# A minibinder for a Pif1-like 2B domain, side chain by side chain

We start with a helical minibinder of 85 residues, modelled against a DNA helicase Pif1-like 2B domain-containing protein from Poales.

Here is the target: MLIEDVFPSLQANARSREYMSARAILSTKNDHVDDLNDKMISRFPGEEKLYHSFDSIEDDLQNNYTIDFLNSITPNGLPPHVLKLKVNCPVILLRNLDPHNGLCNGTRLMIRAFQDNAIDAEIVGGQHAGKRVFIPRIPMSPSEDISLPFELKRKQFPIRLSFAMTINKLM

And here is the starting design: SERNRIQGGWDQAVAGALIPYMQEELKTADEEDKKLLEEMITILKGILKQINDTDGPLSDAQVAEIAKKFAVVDKLLQKYLDRNQ

In silico complex, binder last:
Amino acid sequence: MLIEDVFPSLQANARSREYMSARAILSTKNDHVDDLNDKMISRFPGEEKLYHSFDSIEDDLQNNYTIDFLNSITPNGLPPHVLKLKVNCPVILLRNLDPHNGLCNGTRLMIRAFQDNAIDAEIVGGQHAGKRVFIPRIPMSPSEDISLPFELKRKQFPIRLSFAMTINKLM
Amino acid sequence: SERNRIQGGWDQAVAGALIPYMQEELKTADEEDKKLLEEMITILKGILKQINDTDGPLSDAQVAEIAKKFAVVDKLLQKYLDRNQ
Repeated sequence: MLIEDVFPSLQANARSREYMSARAILSTKNDHVDDLNDKMISRFPGEEKLYHSFDSIEDDLQNNYTIDFLNSITPNGLPPHVLKLKVNCPVILLRNLDPHNGLCNGTRLMIRAFQDNAIDAEIVGGQHAGKRVFIPRIPMSPSEDISLPFELKRKQFPIRLSFAMTINKLM
Repeated sequence: SERNRIQGGWDQAVAGALIPYMQEELKTADEEDKKLLEEMITILKGILKQINDTDGPLSDAQVAEIAKKFAVVDKLLQKYLDRNQ
């Protein structure tokens, strides 16, 4: 499966014909959830904090992909290049950072404060509820089930807004 | 308990963000979508009122009741999103 059905407009000046399994990278339901979360964070009260990722391609010997293109995609399981947050917004952890201390993939967090390279958050639910933690940027790649013609590395905070699609996980 | 206080804050943040989003969606909704949005807004406003009217942390029963209400909202929201793909 080629990515071109998903990224033709995102690659207008880069690679018009060479794409990968596009539906595995950006499903229609995930695009709608991301759009919903962006709309909801814009209306959420408070000052907006923007965190940009640092994207690269491992083993791109031909230098076939621009940074602008990499920044424009959000493969399933990765945070976006521009992470828009506000104090007290709900997010979900996307990776196992420190499971012994309650920081697992799927851990719910309330954002409490921002630093340049760390996010101060509070764990929601479970035996670690109320614990204040610092979330760092980490390097991340799309899951092994996603077939890309390149190996994206995104260094970003491993969190995503959780206004939508995670309502059932509030328990 | 501390757990229930934090859960209430999470529920308040989620419901508080969903209501204005759905109110904006109402402006262009067809008749069927309007019914879905209005039902969800009613449930979410009820959740916020329950949280705001409770002095101190929610009880375990209140947390469970609110979770069931969010499950209903989640089902309705998925139906709304599926119609508007």

Every structure and outcome that follows is a computed view of the interface, not a laboratory measurement.

The binder lays helix 1 across the target. Near its beginning, Ile6 rests against the target's Glu122 and Val124, and Gln7 hydrogen-bonds to the target's Arg108. The binder's Trp10 covers a patch around target Pro90 and Met110, and further along, its Tyr21 meets Leu36 and Met40 on a target helix. Helix 3 of the binder touches target Ile167 through Asp74.

## The contact faces of helices 1 and 3

The binder with I6E is predicted to underperform the starting design by a wide margin. Isoleucine lies against the target's Glu122 and Val124, whereas the glutamate variant cannot be placed reliably. Putting an acid beside another acid and a hydrophobic side chain is the likely trouble. The start remains our working design, the one each new variant is built on.

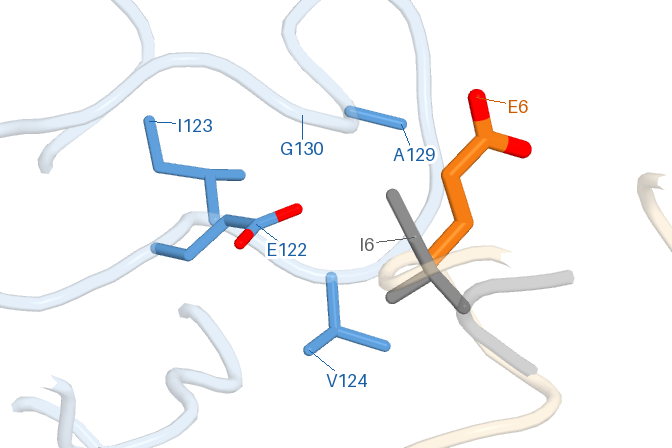
I6E, with the old side chain in gray, the new one in orange, and target Glu122, Ile123, Val124, Ala129 and Gly130 in blue. In every panel, a dashed line is a polar contact in that particular model; a bond that most other predictions lack is treated as absent in the text.

Next we compare Q78E with the working design, and its predicted binding is far better. Gln78, on helix 3, has no steady partner, but the glutamate settles against target Thr166. The binder's Asp74 also gains contact with target Met165 and a backbone hydrogen bond to Thr166, while its Glu25 forms a salt bridge with target Lys39. The benefit may therefore come from better seating of both helices. We keep Q78E.

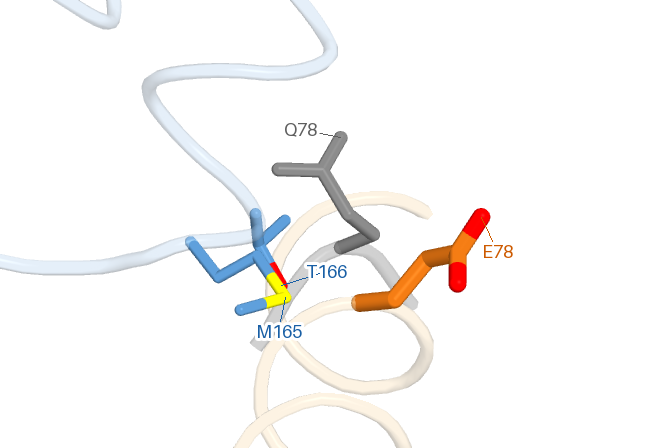
Q78E beside the target's Met165 and Thr166.

According to the model, I6V/Y21F probably enhances recognition of the target. The smaller valine holds on to target Glu122 and Val124 but gives up Ala129. Phenylalanine meets the target's Leu36, Lys39 and Met40, just as tyrosine does in the working design. Shedding a hydroxyl may suit that largely nonpolar patch, although we cannot credit either substitution alone. Both go forward.

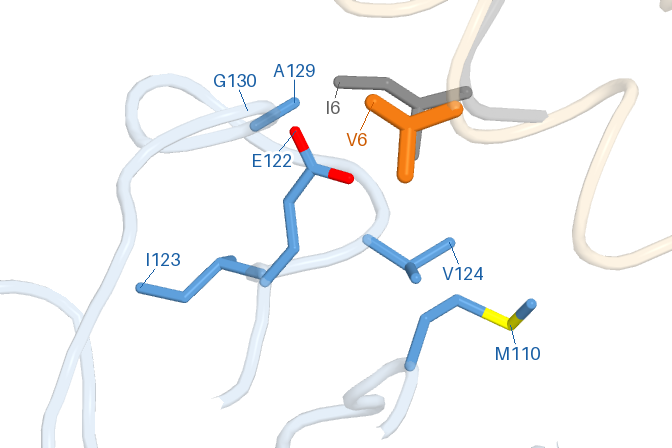
I6V among target Met110, Glu122, Ile123, Val124, Ala129 and Gly130.

Take Q7D: a much weaker predicted hit than the working design. Gln7 hydrogen-bonds to target Arg108, and with aspartate no dependable binding arrangement emerges. You might expect an acid to suit arginine, but aspartate is a carbon shorter and cannot donate a hydrogen bond, so reach and geometry may matter more than charge. Gln7 stays.

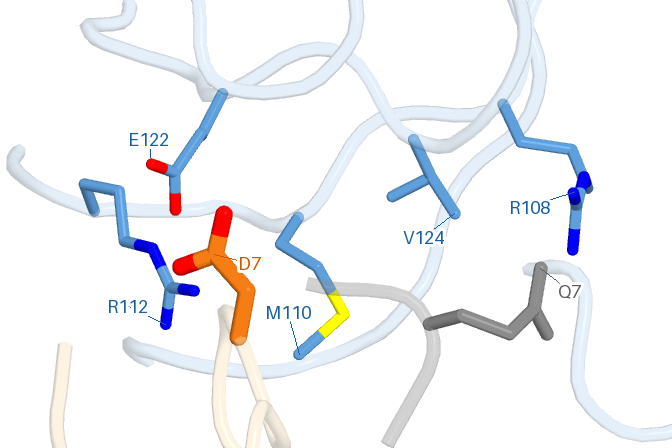
Q7D laid onto the earlier design's pose, with target Arg108, Met110, Arg112, Glu122 and Val124.

## Around the target's helix and Phe44

What E2Q/F21Y is expected to do, basically, is reduce binding sharply. Gln2 stays against target Gly130 and removes a negative charge near target Glu122, and Tyr21 has the same neighbours as phenylalanine. Yet the binder shifts, and its Leu81 leaves target Leu36. This fits a preference for phenylalanine at position 21, though E2Q could contribute. We keep neither.

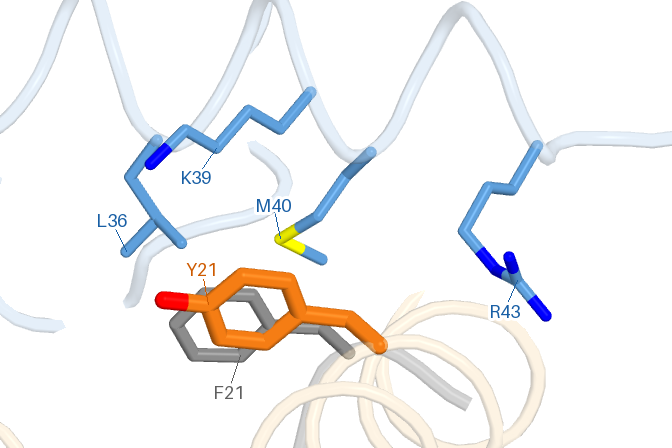
F21Y with the target's Leu36, Lys39, Met40 and Arg43.

The binder with A17Y/Q85T falls far short of the working design in the prediction. Ala17 fits against target Met40 and Phe163, and Gln85, at the binder's tail, touches target His32. The variant has no trustworthy placement. A tyrosine ring plausibly overfills the space that holds alanine's methyl group, but the tail substitution is not tested separately. Both are dropped.

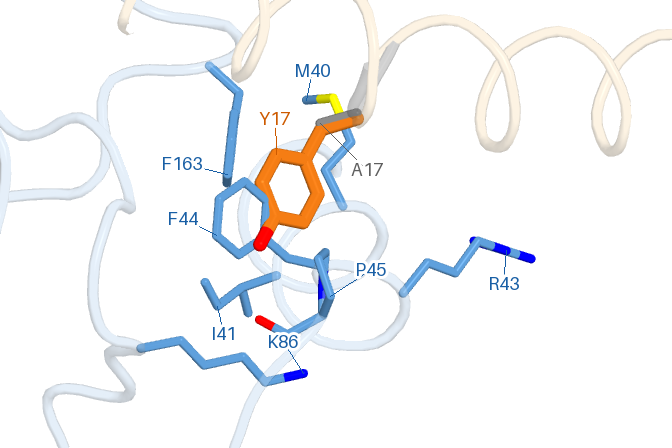
A17Y laid onto the earlier design's pose, with target Met40, Ile41, Arg43, Phe44, Pro45, Lys86 and Phe163.

Set against the working design, P20Q has about equivalent computed binding. Pro20, in helix 1, only grazes target Arg43, and glutamine just brushes Arg43 and Phe44. Glutamine usually suits a helix better than proline, but neither seems to offer the target much from here. We stay with proline.

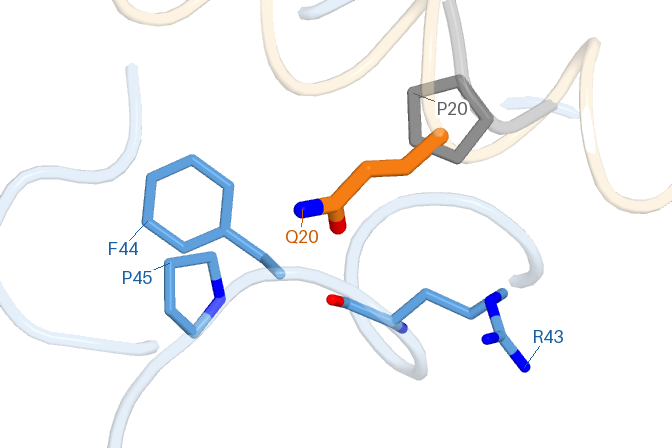
P20Q near target Arg43, Phe44 and Pro45.

## Across the target's strands

The model says G9E probably improves recognition. Gly9, in helix 1, hardly reaches target Met110, whereas glutamate forms a salt bridge with target Arg112. It also comes near the target's negative Glu122, and the binder's Glu2 loses contact with target Gly130. Presumably the new ion pair outweighs these costs, and replacing flexible glycine may steady the helix too. G9E joins the working design.

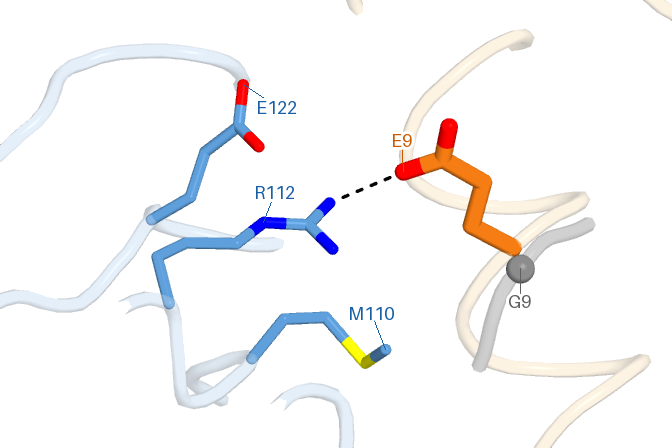
G9E with target Met110, Arg112 and Glu122.

Now V14L: a weaker hit than the working design, as modelled. Val14, midway along helix 1, sits against target Pro90. Leucine trades that contact for target Phe163, and the binder's Leu18 picks up target Met40. These new hydrophobic contacts apparently do not make up for valine's compact fit, so we keep valine.

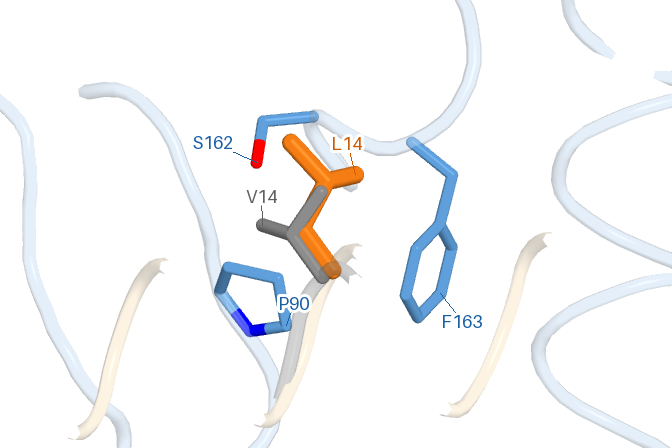
V14L beside target Pro90, Ser162 and Phe163.

## The middle and far end of helix 1

The predicted effect of E24Y is to cut binding substantially. Glu24 both lies against target Arg43 and forms a salt bridge with it. Tyrosine preserves the touch but has no charge to offer, which suggests that the ion pair is what counts here. Glu24 stays.

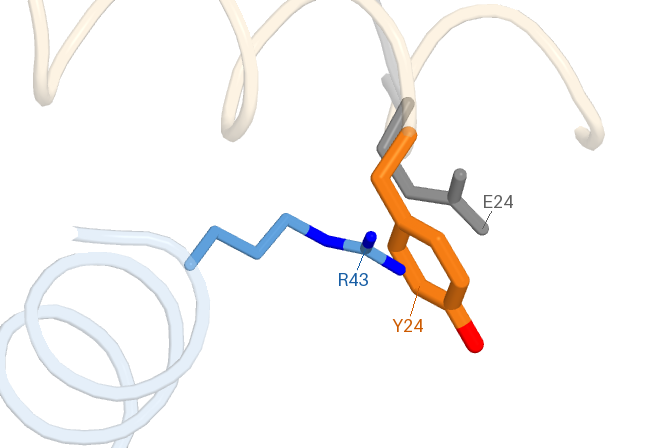
E24Y beside target Arg43.

A binder carrying V14M/P20Y is expected to trail the working design badly. Methionine keeps valine's contact with target Pro90 and extends to Phe163 and Met165. Tyrosine leans on target Phe44 and Pro45, where proline only skims Arg43. The binder as a whole takes a different pose, so the added bulk may be displacing it, though we cannot say which substitution is responsible. Neither is kept.

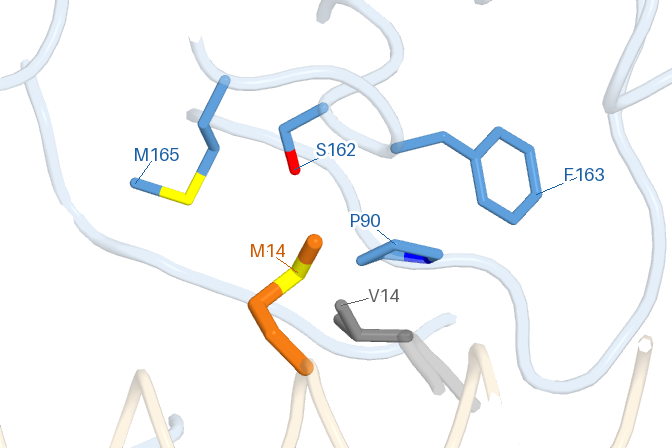
V14M with target Pro90, Ser162, Phe163 and Met165.

When F21L/E78N is weighed against the working design, its modelled binding is far worse. Leucine still meets target Leu36, Lys39 and Met40, while the binder's position 78 moves from target Thr166 to Ile167. The binder also loses its Asp74 backbone hydrogen bond to Thr166, its Glu24 salt bridge, and its Ala17 contact with target Phe44. Both helices seem less well seated, and either substitution could be the cause. We retain Phe21 and Glu78.

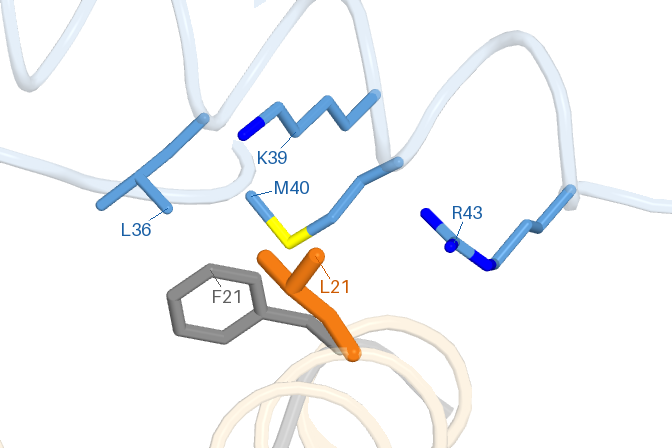
F21L among target Leu36, Lys39, Met40 and Arg43.

By the model's account, E25Y probably impairs recognition severely. In the working design, Glu25 only just reaches target Lys39, and tyrosine makes a hydrogen bond to it. But the binder's Phe21 loses that same lysine, and its Glu78 loses target Thr166. The new bond appears to come at the expense of more useful contacts, and we leave Glu25 in place.

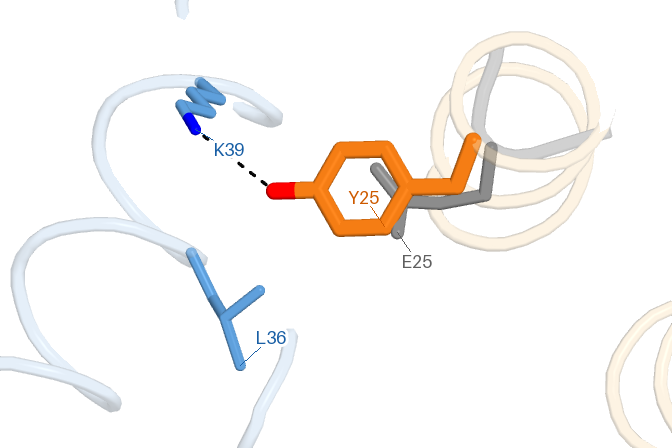
E25Y near target Leu36 and Lys39.

## The early turns of helix 1 and the Pro90 patch

Consider E2Q/R5H: a weaker predicted hit than the working design. The binder's Glu2 sits near a like charge, target Glu122. Its Arg5 sits near target Arg112, but also forms a salt bridge with Glu122. Neither replacement holds a steady contact, and contacts rearrange along both helices. Losing the salt bridge may cost more than relieving the repulsions returns, although the substitutions are not separated. Both are set aside.

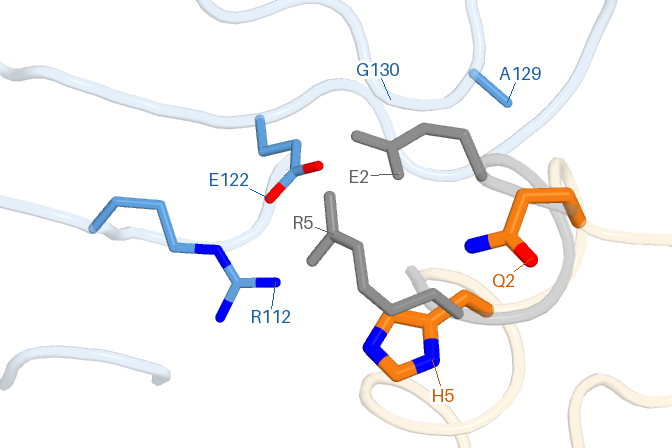
R5H and E2Q with target Arg112, Glu122, Ala129 and Gly130.

What V6A/V14M does, in the prediction, is greatly reduce binding. Alanine loses valine's hold on target Glu122 and Val124. Methionine spreads from target Pro90 to Ser162 and Phe163, and the binder's Glu24 loses its salt bridge to target Arg43. Too little side chain at position 6, too much at position 14, or both could explain this. The working design is unchanged.

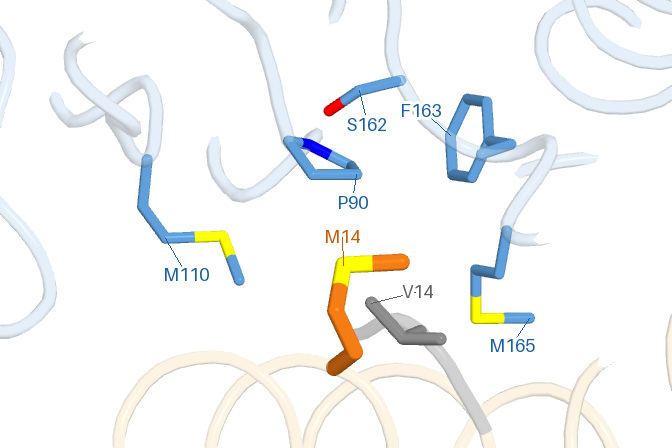
V14M with target Pro90, Met110, Ser162, Phe163 and Met165.

## The whole interface

The best design of the series carries I6V/G9E/Y21F/Q78E. It is predicted to bind far better than the start, and its interface is modelled with confidence.

Here is its sequence: SERNRVQGEWDQAVAGALIPFMQEELKTADEEDKKLLEEMITILKGILKQINDTDGPLSDAQVAEIAKKFAVVDKLLEKYLDRNQ

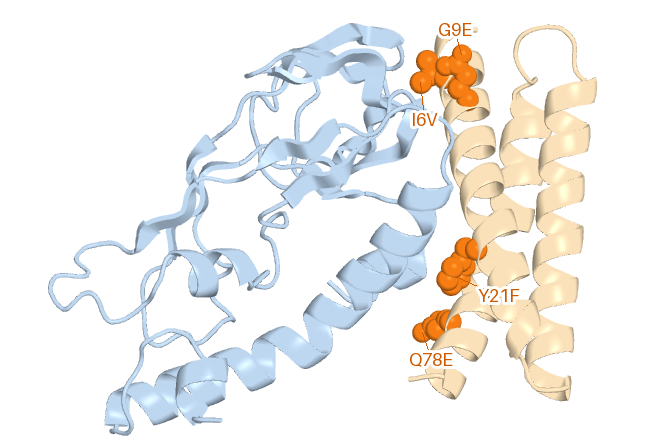
The final complex, with the target in pale blue, the binder in pale orange, and the side chains that differ from the start as orange spheres.

So what does this target want? The predictions favor a closely fitted hydrophobic stripe along the binder's helix 1: Val6 against target Val124, compact Val14 on Pro90, small Ala17 by Phe44 and Phe163, and Phe21 over Leu36, Lys39 and Met40. Of these, Val14 has the most direct support, since the others rest largely on paired substitutions. The binder's Trp10 lies in the middle of the stripe, though no variant tests it.

Around that stripe, they favor polar side chains long enough to reach their partners: Gln7 for target Arg108, Glu9 for target Arg112, Glu24 for target Arg43, and possibly Arg5 for target Glu122. On helix 3, they favor Glu78, which joins Asp74 in holding the target around Thr166.

They disfavor an acid at binder position 6, a short acid at 7, extra bulk at 14 and probably 17, and tyrosine at 24 or 25. A larger side chain often finds a new contact here, but predicted binding can still fall if the rest of the interface gives way to accommodate it.